Side-chain changes in a nanobody directed at a COQ10 START domain protein

Target sequence: MIDINYKKNLNYSPINIYEIVSDIDFYSQFIPGCTSSEIISRKGNEVEAILGLKYLVMSGDFKSRVTLDSKKLTIISEGIEGPFNSILTKWSFDEADNGVLVNVNISLDLKNKIFEKILKRNIKKIISQVVTSFEERADILY

Starting nanobody sequence: QVQLQESGGGLVQAGGSLRLSCAASGSISSLDVVGWYRQAPGKQREFVAISFEDDTSYAGSVKGRFTISRDNAKNTVYLQMNSLEPEDTAVYYCNVQQDDVEYWGQGTQVTVSA

The target was a START domain-containing protein of the coenzyme Q-binding COQ10 family, from Alphaproteobacteria. Every complex described here was modeled, and every binding outcome was predicted from those models rather than measured. Residues are numbered sequentially along each chain, not by an antibody scheme.

The site comprised a helical stretch of the target, with hydrophobic I114, F115 and I118 amid basic K117 and R121, and nearby loops bearing L56, V57 and N112. The binder met it with all three CDRs and the framework residues Y37 and F47. Each trial was compared with the parent sequence, the best design up to that point.

Modeling suggested that, upon V33→G in CDR1, the binder lost affinity for the target. The valine had packed against target I118, and the variant could not be placed reliably. Glycine probably left that hydrophobic side chain uncovered.

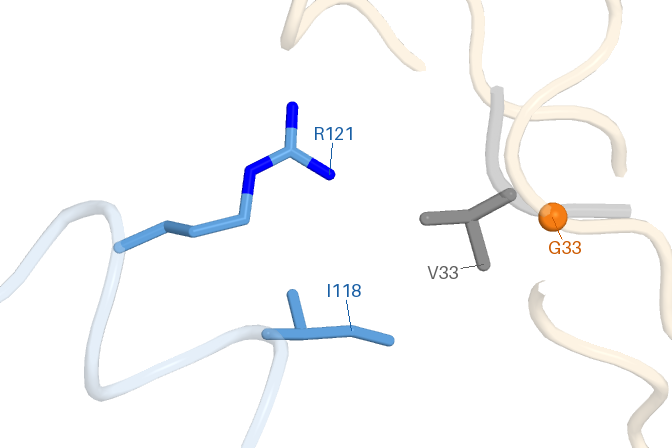
V33→G near target I118 and R121, with the old side chain in gray, the new in orange and target residues in blue. Here and below, any dashes link polar atoms that lie close in one sampled model; the discussion ignores those that don't recur across predictions.

D32→E, also in CDR1, seemed to leave predicted affinity about where it was. Both acids formed a salt bridge with target R121, so the pairing apparently tolerated an extra methylene. Binder D100 gained a hydrogen bond to target N122 without evident benefit, and the change was not kept.

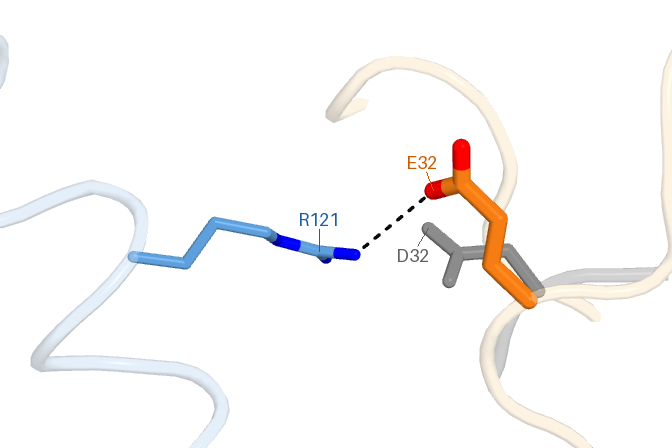
D32→E beside target R121.

Grafting D32→F/F52→G/T56→R onto the parent sequence loosened its predicted grip. D32 had paired with target R121, F52 in CDR2 had lain against target K117, I118 and R121, and T56 had only grazed target I114. No dependable pose emerged. A lost acid, a lost ring or an added positive charge near a basic helix could each have been responsible.

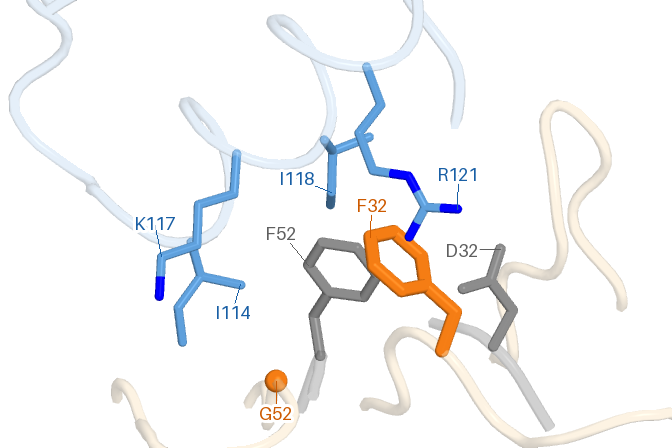
F52→G and D32→F with target I114, K117, I118 and R121.

With I50→L/F52→H/S57→F, all in CDR2, predicted binding came out far weaker. Besides altering the ring at 52, the trial reshaped I50, which had packed on target I114 and F115, and removed the serine hydroxyl that had bonded to target N112. The variant's placement was uncertain, and the three effects could not be separated.

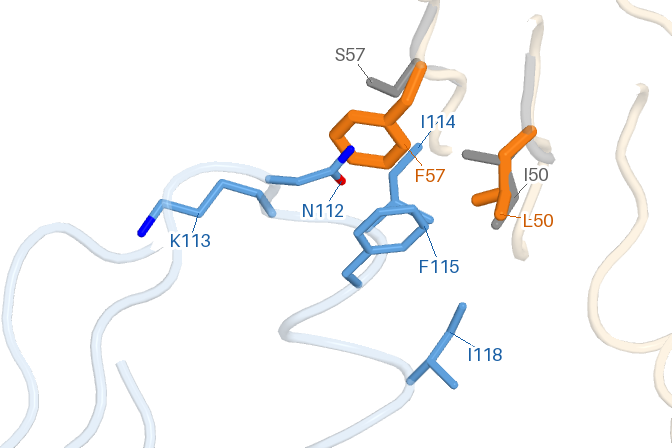
I50→L and S57→F, laid onto the parent pose, with target N112, K113, I114, F115 and I118.

Modeling indicated that, upon V33→K/S57→F/N95→Q, the binder lost much of its affinity. A charge replaced the valine against target I118, a ring again replaced the hydrogen-bonding serine, and N95 in CDR3, barely in reach of target V57, was lengthened. The first two seemed likelier causes, but no trustworthy complex was available to confirm this.

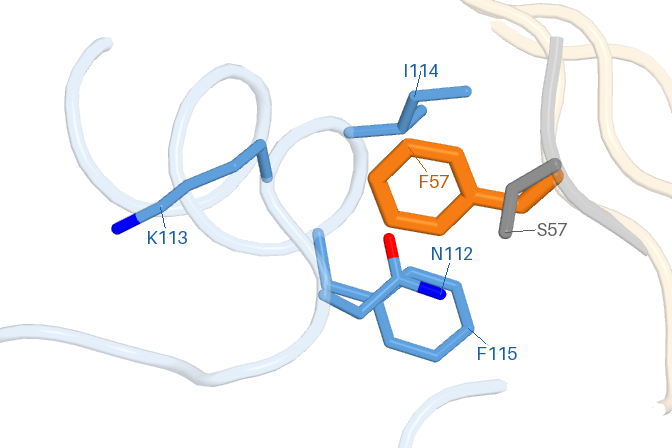
S57→F, laid onto the parent pose, with target N112, K113, I114 and F115.

E102→M in CDR3 appeared to leave computed affinity essentially unchanged. The glutamate had packed on target L56, and methionine reached V57 as well. Although it suited that nonpolar loop chemically, the broader contact brought no clear gain, and the parent sequence stood.

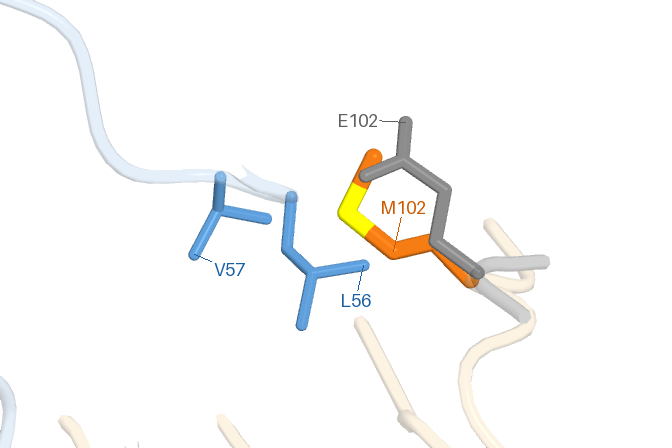
E102→M against target L56 and V57.

Introducing N95→Y likewise made little difference to the predicted grip. Tyrosine packed on target V57, which asparagine had scarcely touched. There was evidently room for a ring but little reward for it, and the change was set aside.

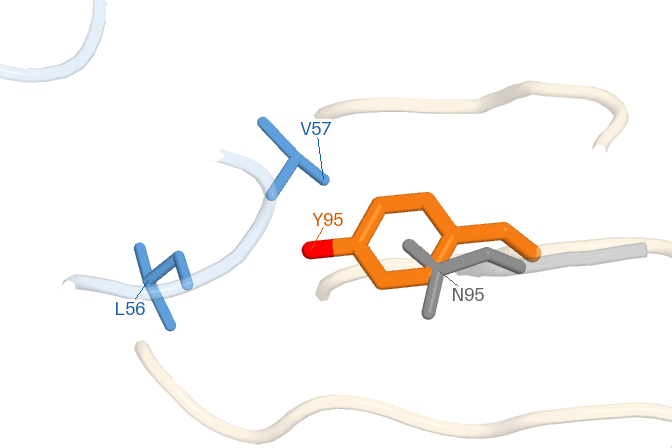
N95→Y near target L56 and V57.

With D55→N/Q97→N, binding was predicted to be weaker than for the parent sequence. D55 in CDR2 had packed on target I114 and formed a salt bridge with K117, while Q97 in CDR3 had rested on target L56. The model settled on no convincing arrangement. Neutralizing the acid or shortening the glutamine could have accounted for the loss.

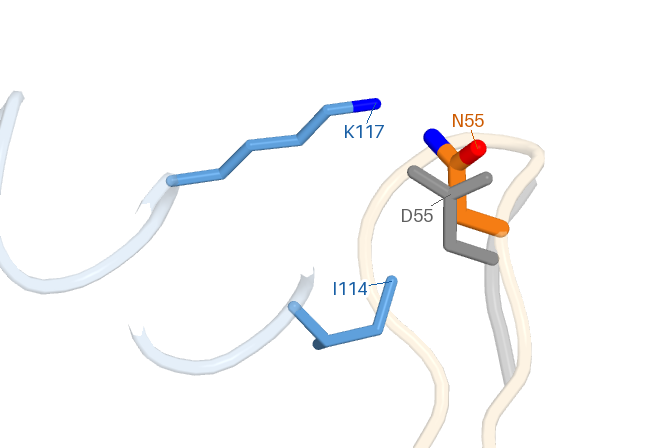
D55→N beside target I114 and K117.

Modeling suggested that V33→R cost the binder a great deal of affinity. No reliable pose remained once the valine on target I118 was replaced. Arginine presumably brought too much bulk and charge to a hydrophobic spot near target R121. Together with the glycine result, this pointed to a need for a moderately sized nonpolar residue.

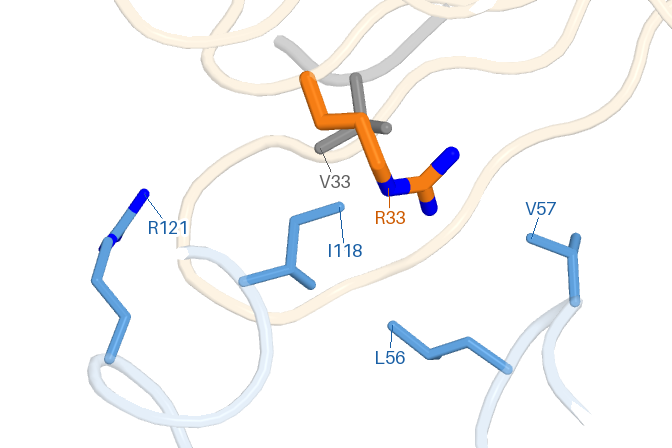
V33→R with target L56, V57, I118 and R121.

V33→I/F52→D appeared to raise predicted affinity. Isoleucine kept the packing on target I118 and extended it to I114. The aspartate gave up the ring's contacts with target I118 and R121, but packed on I114 and formed a salt bridge with K117, a pairing that binder D55 lost. Binder Q97 moved from target L56 toward I118, and binder S57 ceased packing on I114. Fuller hydrophobic coverage and a repositioned acid were both plausible contributors, and the pair entered the parent sequence together.

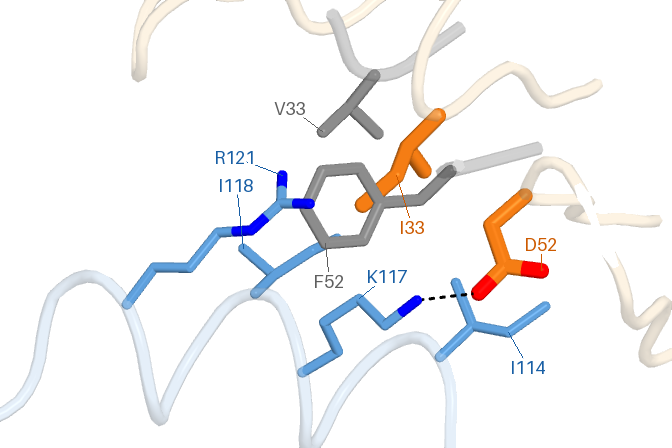
F52→D and V33→I with target I114, K117, I118 and R121.

Grafting I50→M/D52→W onto this new parent sharply loosened its modeled grip. A flexible chain replaced the branched one on target I114 and F115, and a large ring replaced the acid paired with K117. The variant could not be positioned with confidence, perhaps because of crowding, the missing charge or both.

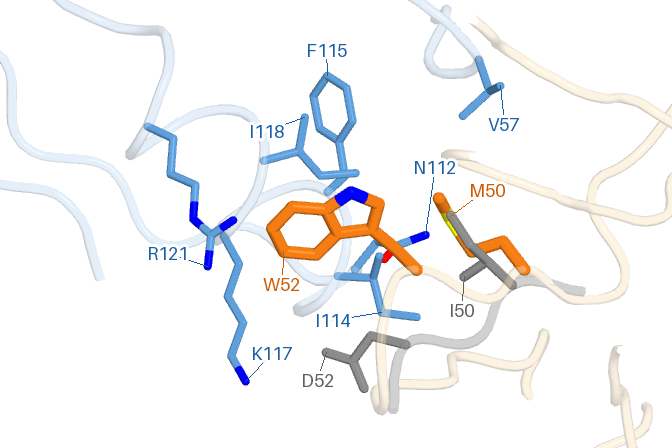
I50→M and D52→W with target V57, N112, I114, F115, K117, I118 and R121.

With D54→G/S57→N/E102→P, predicted binding came out stronger. Position 54 in CDR2 made no lasting contact before or after. Asparagine kept the hydrogen bond to target N112 and added packing against it, while proline preserved the contact with target L56. Elsewhere, binder Y37 gained a hydrogen bond to the backbone of target V57, and binder D100 a salt bridge with R121. Glycine and proline may have adjusted the loop conformations, but no single change could be credited, and all three were carried forward.

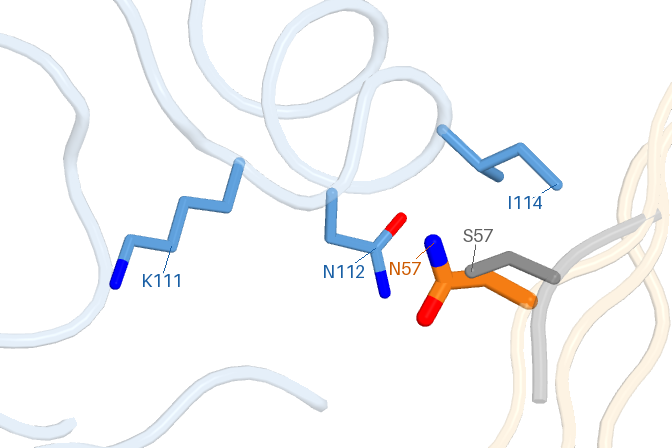
S57→N with target K111, N112 and I114.

Modeling suggested that, upon Q97→L, the binder gained affinity. In this parent the glutamine only brushed target V57 and I118, whereas leucine packed on I118, and binder D100 acquired a hydrogen bond to target N122. Setting a hydrocarbon instead of an amide against the isoleucine was the likely advantage. The change joined the parent sequence.

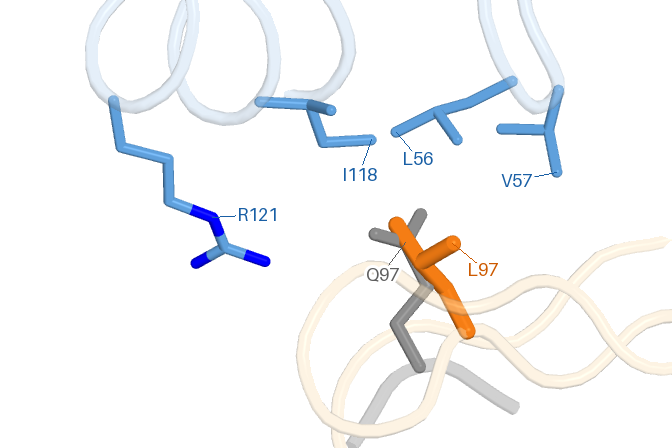
Q97→L with target L56, V57, I118 and R121.

D100→L in CDR3 seemed to lower predicted affinity. The aspartate had packed on target R121, formed a salt bridge with it and hydrogen-bonded to N122. Leucine packed on both and on L56 but made no polar bonds, and binder I33 lost contact with target I114. Nonpolar packing was apparently a poor substitute in these polar surroundings.

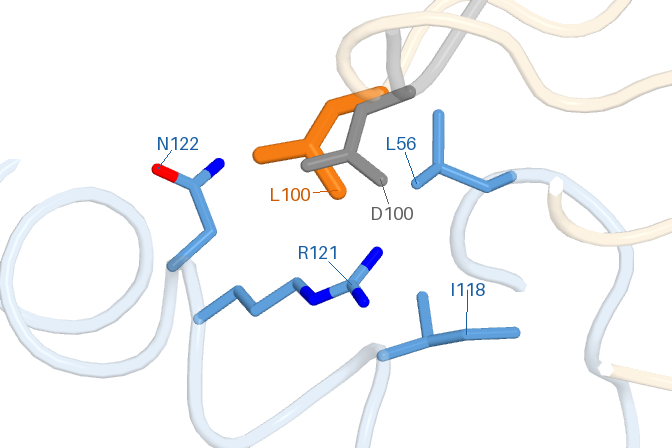
D100→L with target L56, I118, R121 and N122.

Adding T56→I/N95→Y greatly weakened the predicted grip. Position 56 stayed at the fringe of target I114, and the tyrosine again packed on V57, so the contacts did not explain the loss. The earlier neutral result for N95→Y cast suspicion on T56→I, although the parent had since changed.

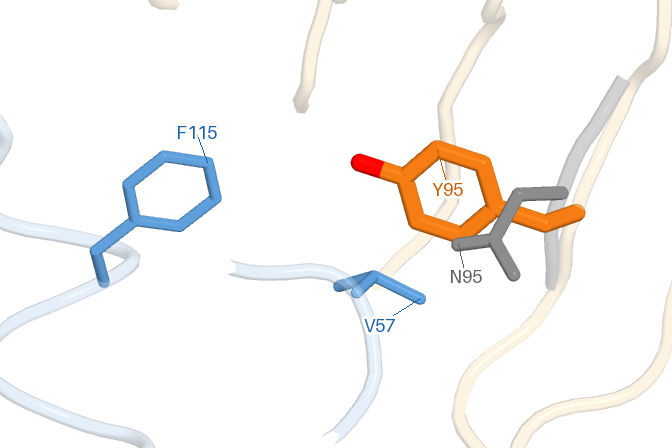
N95→Y near target V57 and F115.

With I50→L/D100→Q, computed binding came out far weaker. The trial altered the branching of the residue on target I114 and F115 and removed the charge facing R121, and no credible pose resulted. Every replacement of I50 had accompanied a large loss, which suggested a close steric fit, though none was tested alone.

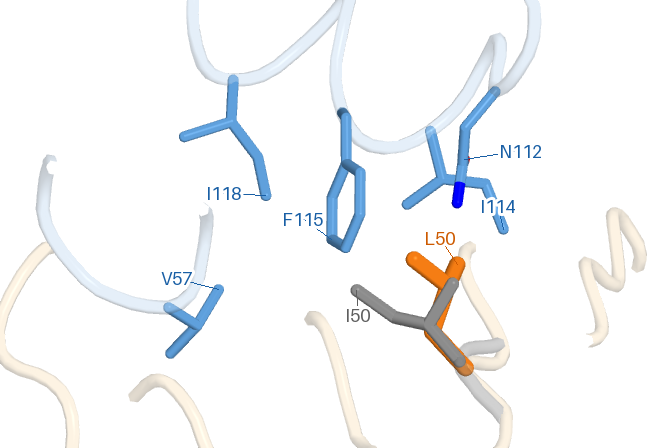
I50→L, laid onto the parent pose, with target V57, N112, I114, F115 and I118.

Modeling indicated that, upon I33→V/N57→D, affinity fell steeply. The binder shifted on the target: V33 packed on target K117 instead of I114 and I118, and D57 barely reached target K113, abandoning N112. Binder F47 and I50 left target F115 for K113, while Y37 traded its hydrogen bond to target V57 for packing on I114. Since valine had served at 33 in the starting design, the aspartate was the likelier disruptor, though this remained unproven.

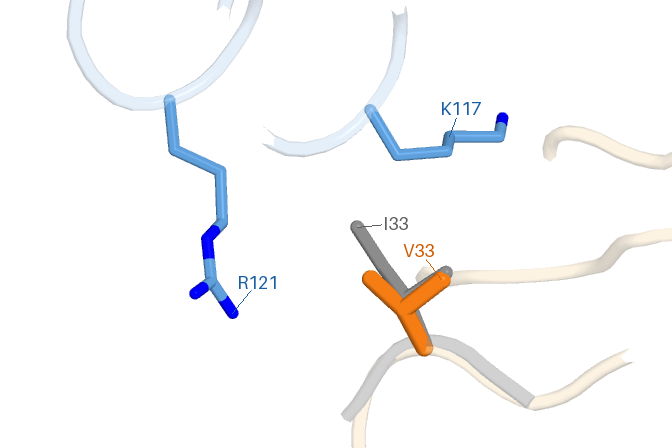
I33→V with target K117 and R121, the parent binder laid onto the new pose.

D100→S appeared to leave predicted affinity about where it was. Serine lost the salt bridge and packing with target R121 but kept the hydrogen bond to N122. Set beside the leucine result, this implied that a polar partner for N122 mattered more than the charge. The parent sequence retained its aspartate.

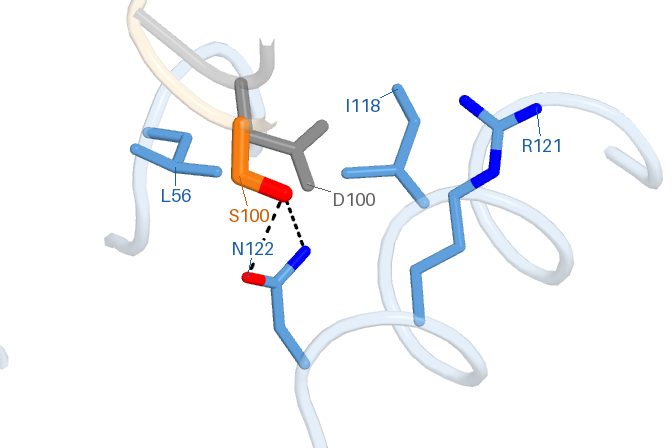
D100→S with target L56, I118, R121 and N122.

The best design overall carried V33→I/F52→D/D54→G/S57→N/Q97→L/E102→P. It was predicted to bind far better than the starting nanobody, and its interface was modeled with confidence.

Final nanobody sequence: QVQLQESGGGLVQAGGSLRLSCAASGSISSLDIVGWYRQAPGKQREFVAISDEGDTNYAGSVKGRFTISRDNAKNTVYLQMNSLEPEDTAVYYCNVLQDDVPYWGQGTQVTVSA

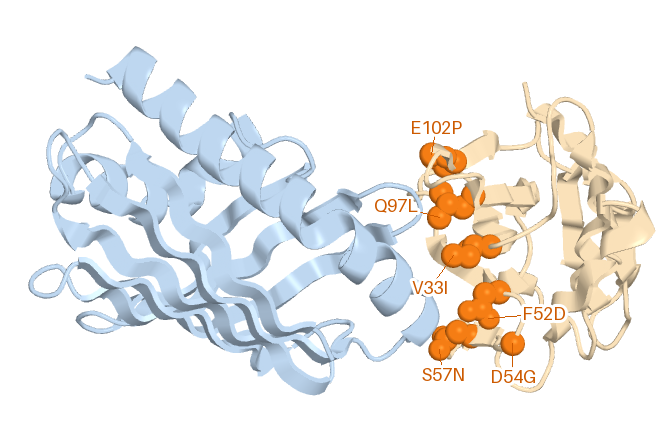
The final complex, with the target in pale blue, the binder in pale orange and side chains that differ from the start as orange spheres.

The predictions favored a closely fitted nonpolar cover for target I114, F115 and I118, supplied by binder I33, F47, I50 and L97. Around it they favored polar partners: acids at binder 32 and 52 for target R121 and K117, a neutral hydrogen-bonding residue such as asparagine at 57 for target N112, and aspartate or serine at 100 for target N122. Binder Y37, P102 and W104 held the target's L56 and V57 loop, where extra packing from 95 or 102 earned little. The clearest things to avoid were glycine or arginine at 33 and leucine at 100. Replacing I50 or T56, or putting a ring or an acid at 57, was also disfavored, though only on the evidence of combined changes.